Designing a minibinder against photosystem I subunit IV

A binding site made mostly of polar loops poses an awkward chemical problem. Its charges, hydroxyls, amides and exposed backbone are already well served by water, so a binder must replace the hydrogen bonds it displaces while also finding surface to pack against. The target here, Photosystem I reaction center subunit IV from Trieres chinensis, presented such a site, with a few aromatic rings and a short stretch of strand.

Target sequence: MISRGSKVRILRKESYWFNQVGTIATIDQSGIRYPAVVRFENVNYSGTNTNNFALEELIEVSEVETKSKEA

Starting binder, 77 residues: SSADEALYESVKSKVESMAKQATAEQAVPVGHMIEMIVQKAVKQTSSKRIRALLNEIGNEQIDELAKKRKAAEAAAQ

Every structure and outcome below reflects how a prediction model saw the interface, and none came from an experiment.

Initially, the binder's second helix lay across two target loops, one spanning Arg12 to Trp17 and the other Asn44 to Thr48. Its third helix reached target Arg12, Lys13, Glu14, Arg33 and Tyr34. Each mutant was made from, and compared with, the best design so far, called the incumbent. All mutations were in the binder.

1. Gly31Asn, in the second helix, was predicted to destabilize the complex severely. The glycine had only grazed target Glu14, and the mutant could not be placed on the target with confidence. Since glycine has no side chain, one plausible reading is that it allowed a close approach that asparagine obstructed.

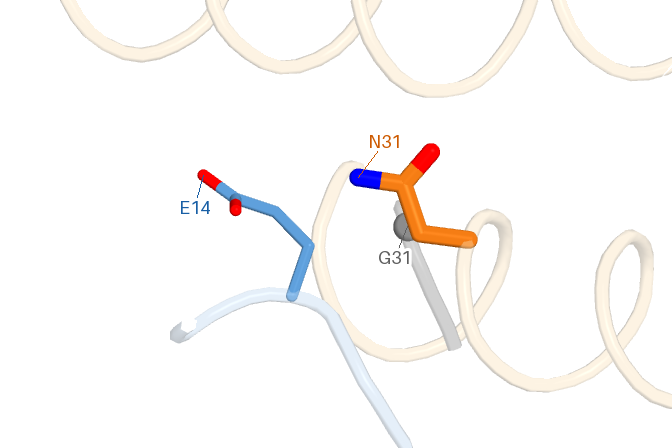
Gly31Asn beside target Glu14, with the old side chain in gray, the new one in orange and target residues in blue. Only one of the repeated predictions is pictured each time, with dashes for its possible hydrogen bonds; the text counts only contacts that most of the models share.

2. With Asn59Trp, in the third helix, the modelled interaction probably got weaker. Asparagine had hydrogen-bonded to target Arg12 and held target Tyr34 through packing and a backbone hydrogen bond. Tryptophan rested against target Ile32, Tyr34 and Asn52 but made neither bond. Binder Ile62 also lost its packing, and binder Asp63 its salt bridge to target Arg33, suggesting that the bulky ring disturbed the helix's fit.

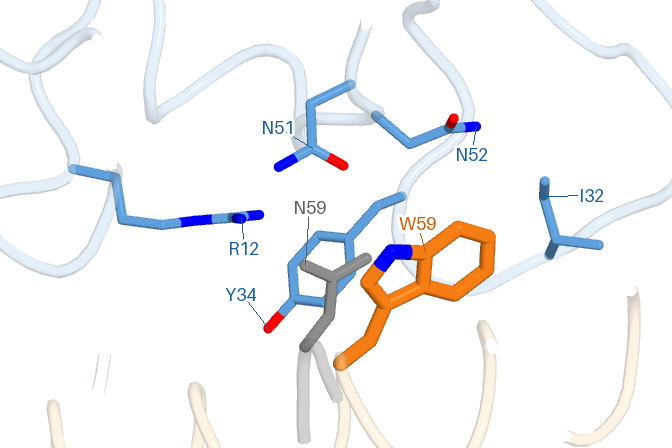
Asn59Trp with target Arg12, Ile32, Tyr34, Asn51 and Asn52.

3. The predicted effect of Lys43Ser, Asn59Val and Glu60Trp together was strongly negative. Binder Lys43 had bonded to the backbone of target Ser46, while Glu60 had only brushed target Arg33 and Tyr34. Serine has a much shorter reach than lysine, and valine's side chain cannot replace the asparagine's bond to target Arg12. No reliable arrangement emerged, however, and the damage could not be assigned to one mutation.

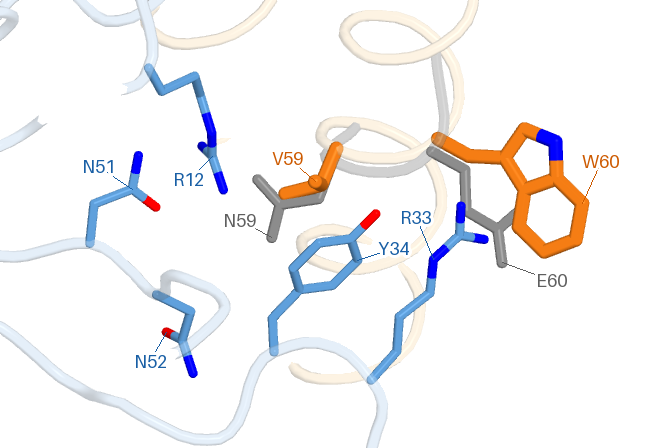
Asn59Val and Glu60Trp near target Arg12, Arg33 and Tyr34.

4. A mutant carrying Gly31Ala, Gln39Thr and Glu60Phe was predicted to bind more weakly. Binder Gln39, in the second helix, had leaned on target Thr48 and bonded to the backbone of target Thr50; the other two positions had made only marginal contact. Threonine may have been too short, or either of the other replacements too bulky, but the binding mode was too uncertain to tell.

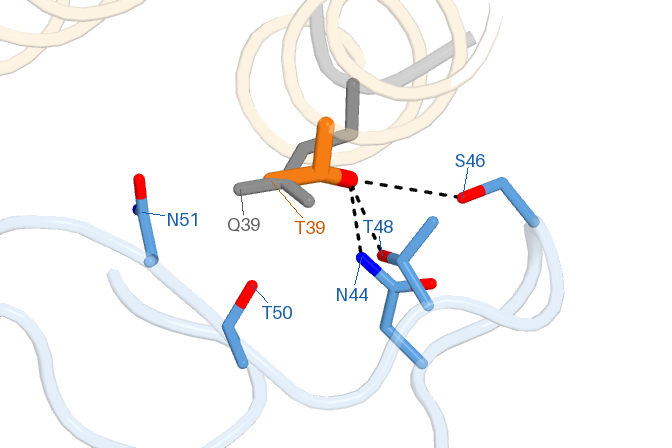
Gln39Thr among target Asn44, Ser46, Thr48, Thr50 and Asn51.

5. Gly31His made the modelled interaction much weaker. The glancing contact with target Glu14 gave way to a complex with no dependable geometry. Histidine and asparagine differ in chemistry but both add volume, which supported the inference that space was limiting here.

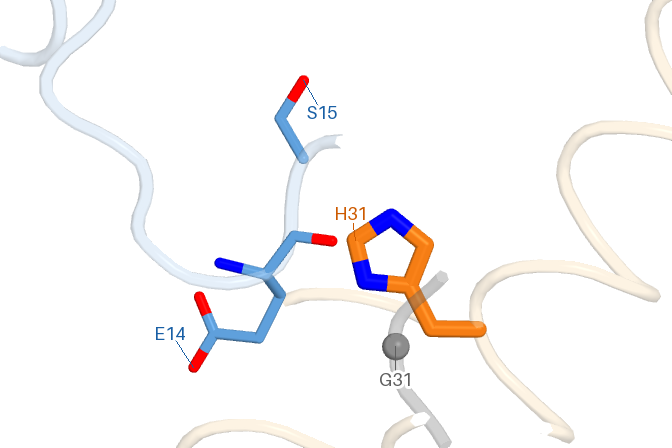
Gly31His beside target Glu14 and Ser15.

6. For Arg69Tyr, in the third helix, the predicted effect was negative. Arginine had formed a salt bridge with target Glu14 and lain against target Lys13, despite their like charges. Tyrosine would remove both the repulsion and the attraction. The salt bridge may have mattered more, although the mutant gave no trustworthy structure in which to check this.

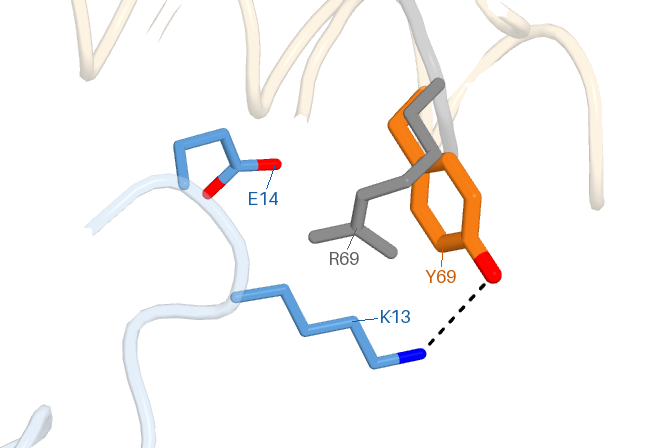
Arg69Tyr beside target Lys13 and Glu14.

7. Val28Lys, Gln39His and Lys40Glu, all in the second helix, were together predicted to stabilize the complex greatly. His39 gave up glutamine's bond to the target Thr50 backbone but kept the contact with target Thr48, added packing against target Trp17 and Asn51, and hydrogen-bonded to target Asn44 and Asn51. Glu40 settled against target Ser46, which lysine had scarcely reached. Position 28 still touched target Lys13, although binder His32 lost its bond to that residue's backbone. The histidine's contacts changed most, but this mutant alone could not apportion credit. It became the incumbent, with all three mutations carried forward.

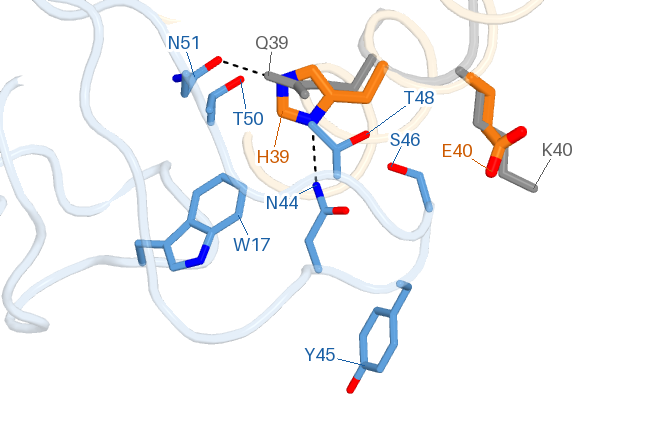
Gln39His and Lys40Glu with target Trp17, Asn44, Ser46, Thr48 and Asn51.

8. His39Asn was predicted to destabilize the complex. Asparagine retained the bond to target Asn44 and the packing on Thr48, but no longer engaged target Trp17 or Asn51. Binder Glu35 lost its hold on those same two residues. New contacts from binder Met36 and Glu40 did not compensate, suggesting that a small amide could supply only part of what the ring offered.

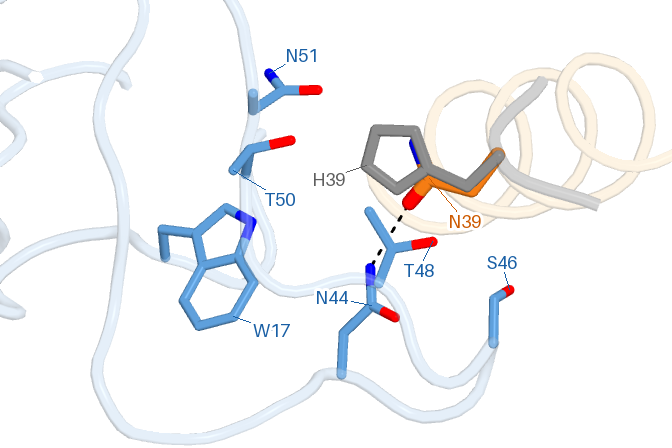
His39Asn among target Trp17, Asn44, Thr48 and Asn51.

9. Glu40Lys, Arg49Lys and Ile50Val left the modelled interaction essentially unchanged. Lysine lay against target Ser46 as glutamate had, while binder positions 49 and 50, in the third helix, made no lasting target contact before or after. Binder His32 lost a contact with target Tyr16. Unless opposing effects cancelled, the sign of the charge at position 40 mattered little beside a neutral serine. The incumbent was retained.

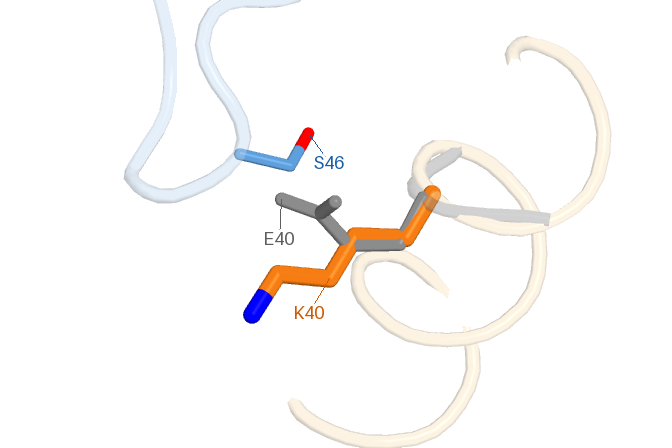
Glu40Lys beside target Ser46.

10. With Lys67Trp, in the third helix, the design was predicted to bind more weakly. Lysine had sat near the like charge of target Arg33, and tryptophan removed that pairing without finding a steady partner of its own. Binder Met36 and Glu40 even gained hydrogen bonds to target Ser46. The contacts did not explain this result.

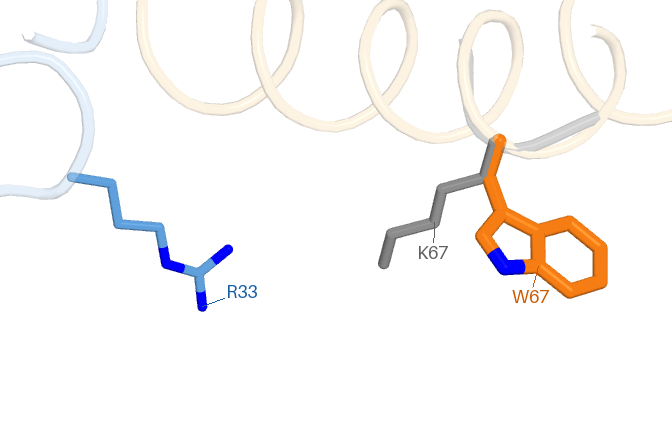
Lys67Trp near target Arg33.

11. Gly31Asn, now applied to the incumbent from mutant 7, had a strongly negative predicted effect. Once more, replacing the glycine that skimmed target Glu14 left the binder without a convincing placement. The improved interface elsewhere apparently could not offset a side chain here.

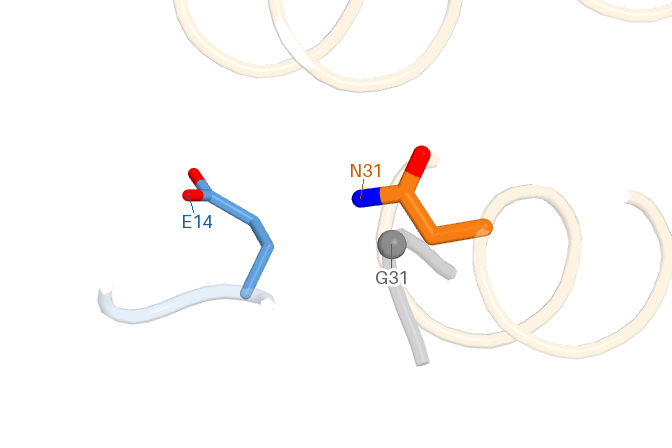
Gly31Asn next to target Glu14.

12. When Ser17Gly, Lys28Val and His39Gln were combined, the modelled interaction got weaker. Binder position 17, in the first helix, had no steady contact either way, and valine touched target Lys13 as lysine had. Glutamine bonded to target Asn44, Asn51 and the Thr50 backbone, but lacked histidine's packing against target Trp17 and Asn51. Binder Glu35 also lost Trp17. Poorer packing may have been responsible, though glycine could also have loosened the first helix.

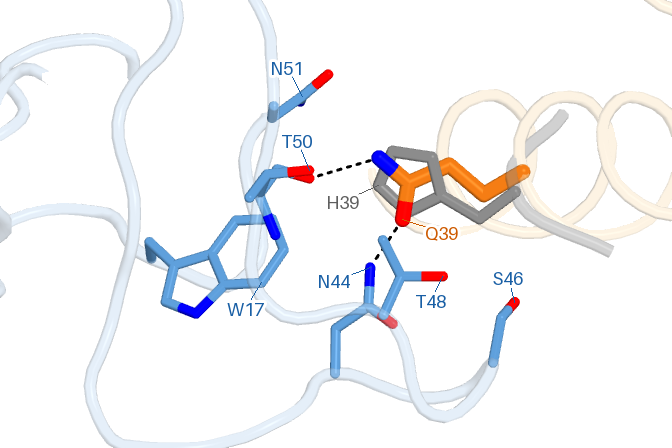
His39Gln with target Trp17, Asn44, Thr48, Thr50 and Asn51.

13. His39Gln alone was predicted to destabilize the complex severely. Glutamine kept only the bond to target Asn44 and the packing on Thr48, losing target Trp17 and Asn51. This reversal isolated the histidine as a major contributor to the gain in mutant 7. Its flat, polar ring probably suited the site because it could pack and hydrogen-bond at once, linking both target loops to the strand.

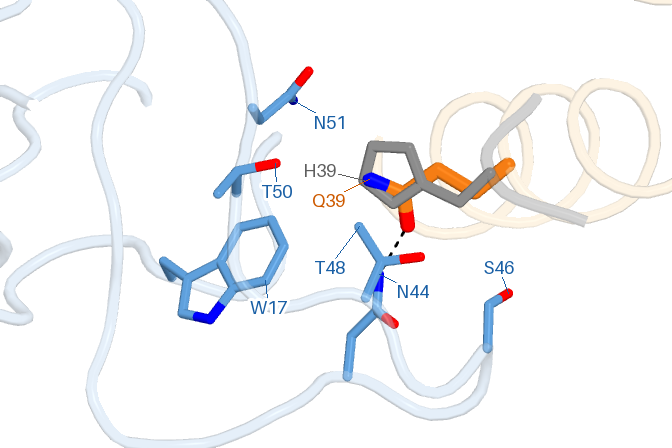
His39Gln among target Trp17, Asn44, Ser46, Thr48 and Asn51.

14. Lys28Val alone gave a design predicted to bind more tightly. Both side chains rested on target Lys13, but valine did so without bringing another positive charge, which may have helped. Binder His32 regained its bond to the target Lys13 backbone while losing contact with target Tyr16, and binder Glu40 gained a bond to target Ser46. Lysine had evidently been a liability within a successful combination. The new incumbent carried just Gln39His and Lys40Glu.

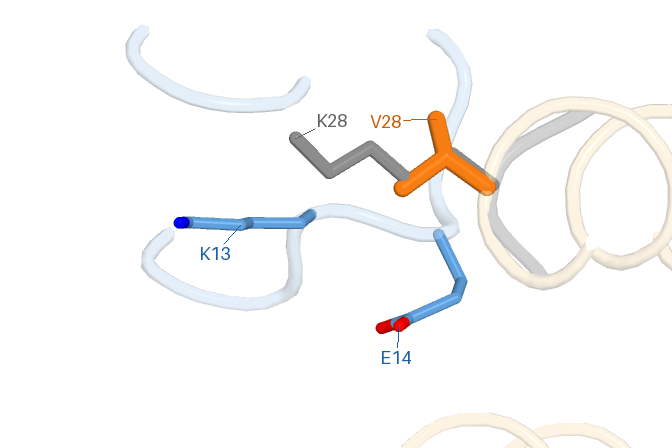
Lys28Val beside target Lys13 and Glu14.

15. The predicted effect of His32Lys, in the second helix, was slightly positive. Lysine preserved the backbone-to-backbone bond with target Glu14 and the packing against target Glu14 and Ser15. It dropped histidine's bonds to the backbone of target Lys13 and Ser15, and binder Asp63 lost its salt bridge to target Arg33. These losses did not explain the small gain, though a positive charge near Glu14 might have contributed. This mutant became the incumbent.

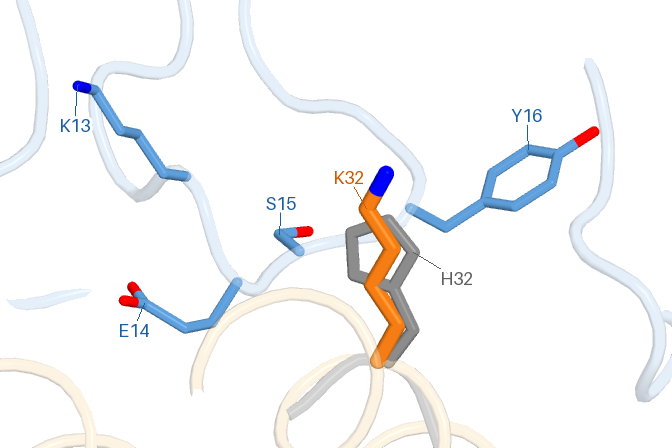
His32Lys with target Lys13, Glu14, Ser15 and Tyr16.

16. Val28Lys, made with Lys32 now present, had a roughly neutral predicted effect. Contact with target Lys13 persisted, binder Asp63 recovered its salt bridge to target Arg33, and binder Met36 lost its packing on target Tyr45. The preference for valine in mutant 14 thus seemed to depend on context, and charge repulsion could not be the whole explanation. The incumbent kept Val28.

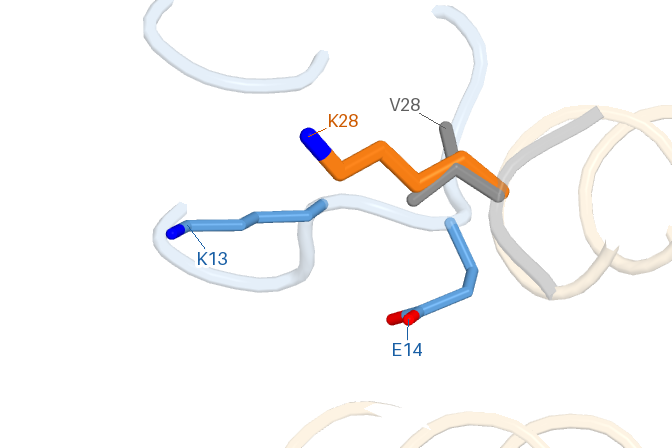
Val28Lys next to target Lys13 and Glu14.

17. Ala27Arg, Met36Ser and Arg69Glu together made the modelled interaction much weaker. In the second helix, Arg27 formed a salt bridge with target Glu14, which alanine had hardly touched, but also approached the positive target Lys13. Ser36 added a bond to target Ser46 while forfeiting methionine's packing on target Tyr45. Glu69 replaced a salt bridge to target Glu14 with a pairing of negative charges. Lost packing and repulsion were both plausible causes, but neither was isolated.

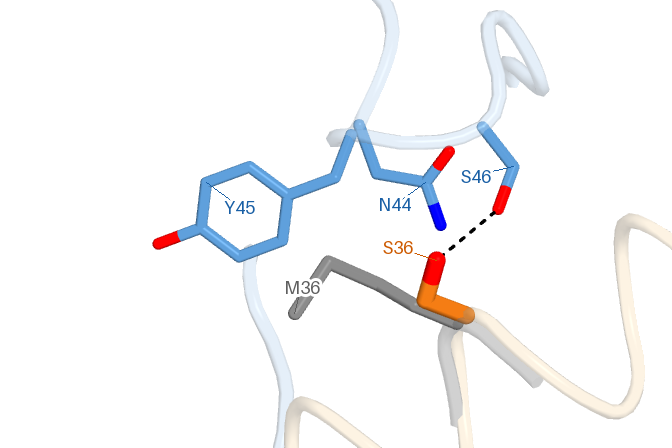
Met36Ser beside target Asn44, Tyr45 and Ser46.

18. A mutant combining Lys32Trp, Met36Val and His39Thr was predicted to bind far more weakly. Trp32 extended its packing to target Tyr16 and Tyr45, while Val36 kept Tyr45 but lost the backbone bond to target Ser46. Thr39 bonded to Ser46 and still touched target Thr48, but no longer reached target Trp17, Asn44 or Asn51. Given mutants 8 and 13, losing the histidine was a likely cause, although the other mutations may have contributed.

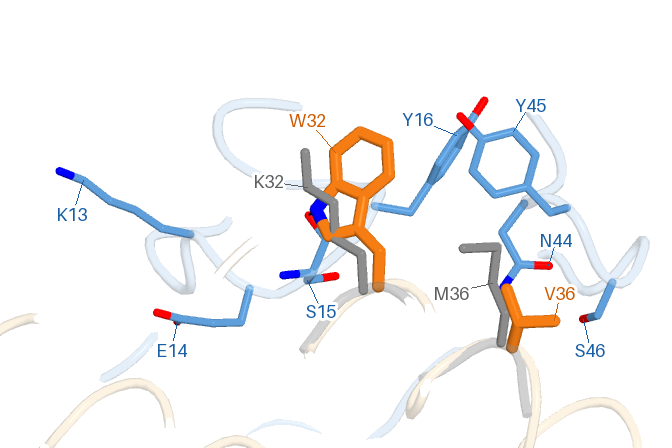
Lys32Trp and Met36Val with target Glu14, Ser15, Tyr16, Tyr45 and Ser46.

The best design overall was mutant 15, which differed from the start by His32Lys, Gln39His and Lys40Glu. It was predicted to bind far more tightly than the starting binder, and its interface was modelled with confidence.

Final sequence: SSADEALYESVKSKVESMAKQATAEQAVPVGKMIEMIVHEAVKQTSSKRIRALLNEIGNEQIDELAKKRKAAEAAAQ

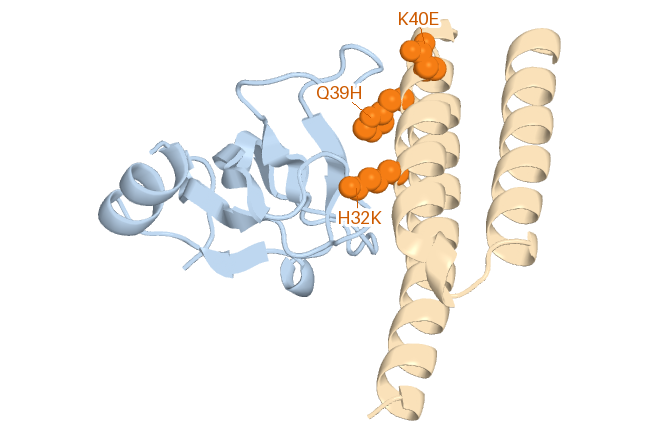
The whole final complex, with the target in pale blue, the binder in pale orange and the side chains that differ from the start as orange spheres.

Above all, the predictions favored histidine at binder position 39, packed among target Trp17, Thr48 and Asn51 and hydrogen-bonded to target Asn44 and Asn51. They also favored glycine at 31, slightly preferred lysine to histidine at 32 beside target Glu14, and found valine at 28 at least as good as lysine. Along the same helix, the best design used Glu35 to bond to target Ser15 and the Tyr16 backbone, nonpolar Met36 to cover target Tyr45, and Lys43 to reach the target Ser46 backbone, although none of these was tested alone. Position 40 appeared to accept either charge.

On the binder's third helix, the predictions favored a positive arginine at 69 opposite target Glu14 and, less certainly, a small hydrogen-bonding asparagine at 59 by target Arg12 and Tyr34, while Ile62 supplied packing against target Arg12 and Glu14. The changes to avoid were added bulk at 31, an amide in place of the ring at 39, loss of the positive charge at 69, and tryptophan at 67 or, probably, at 59.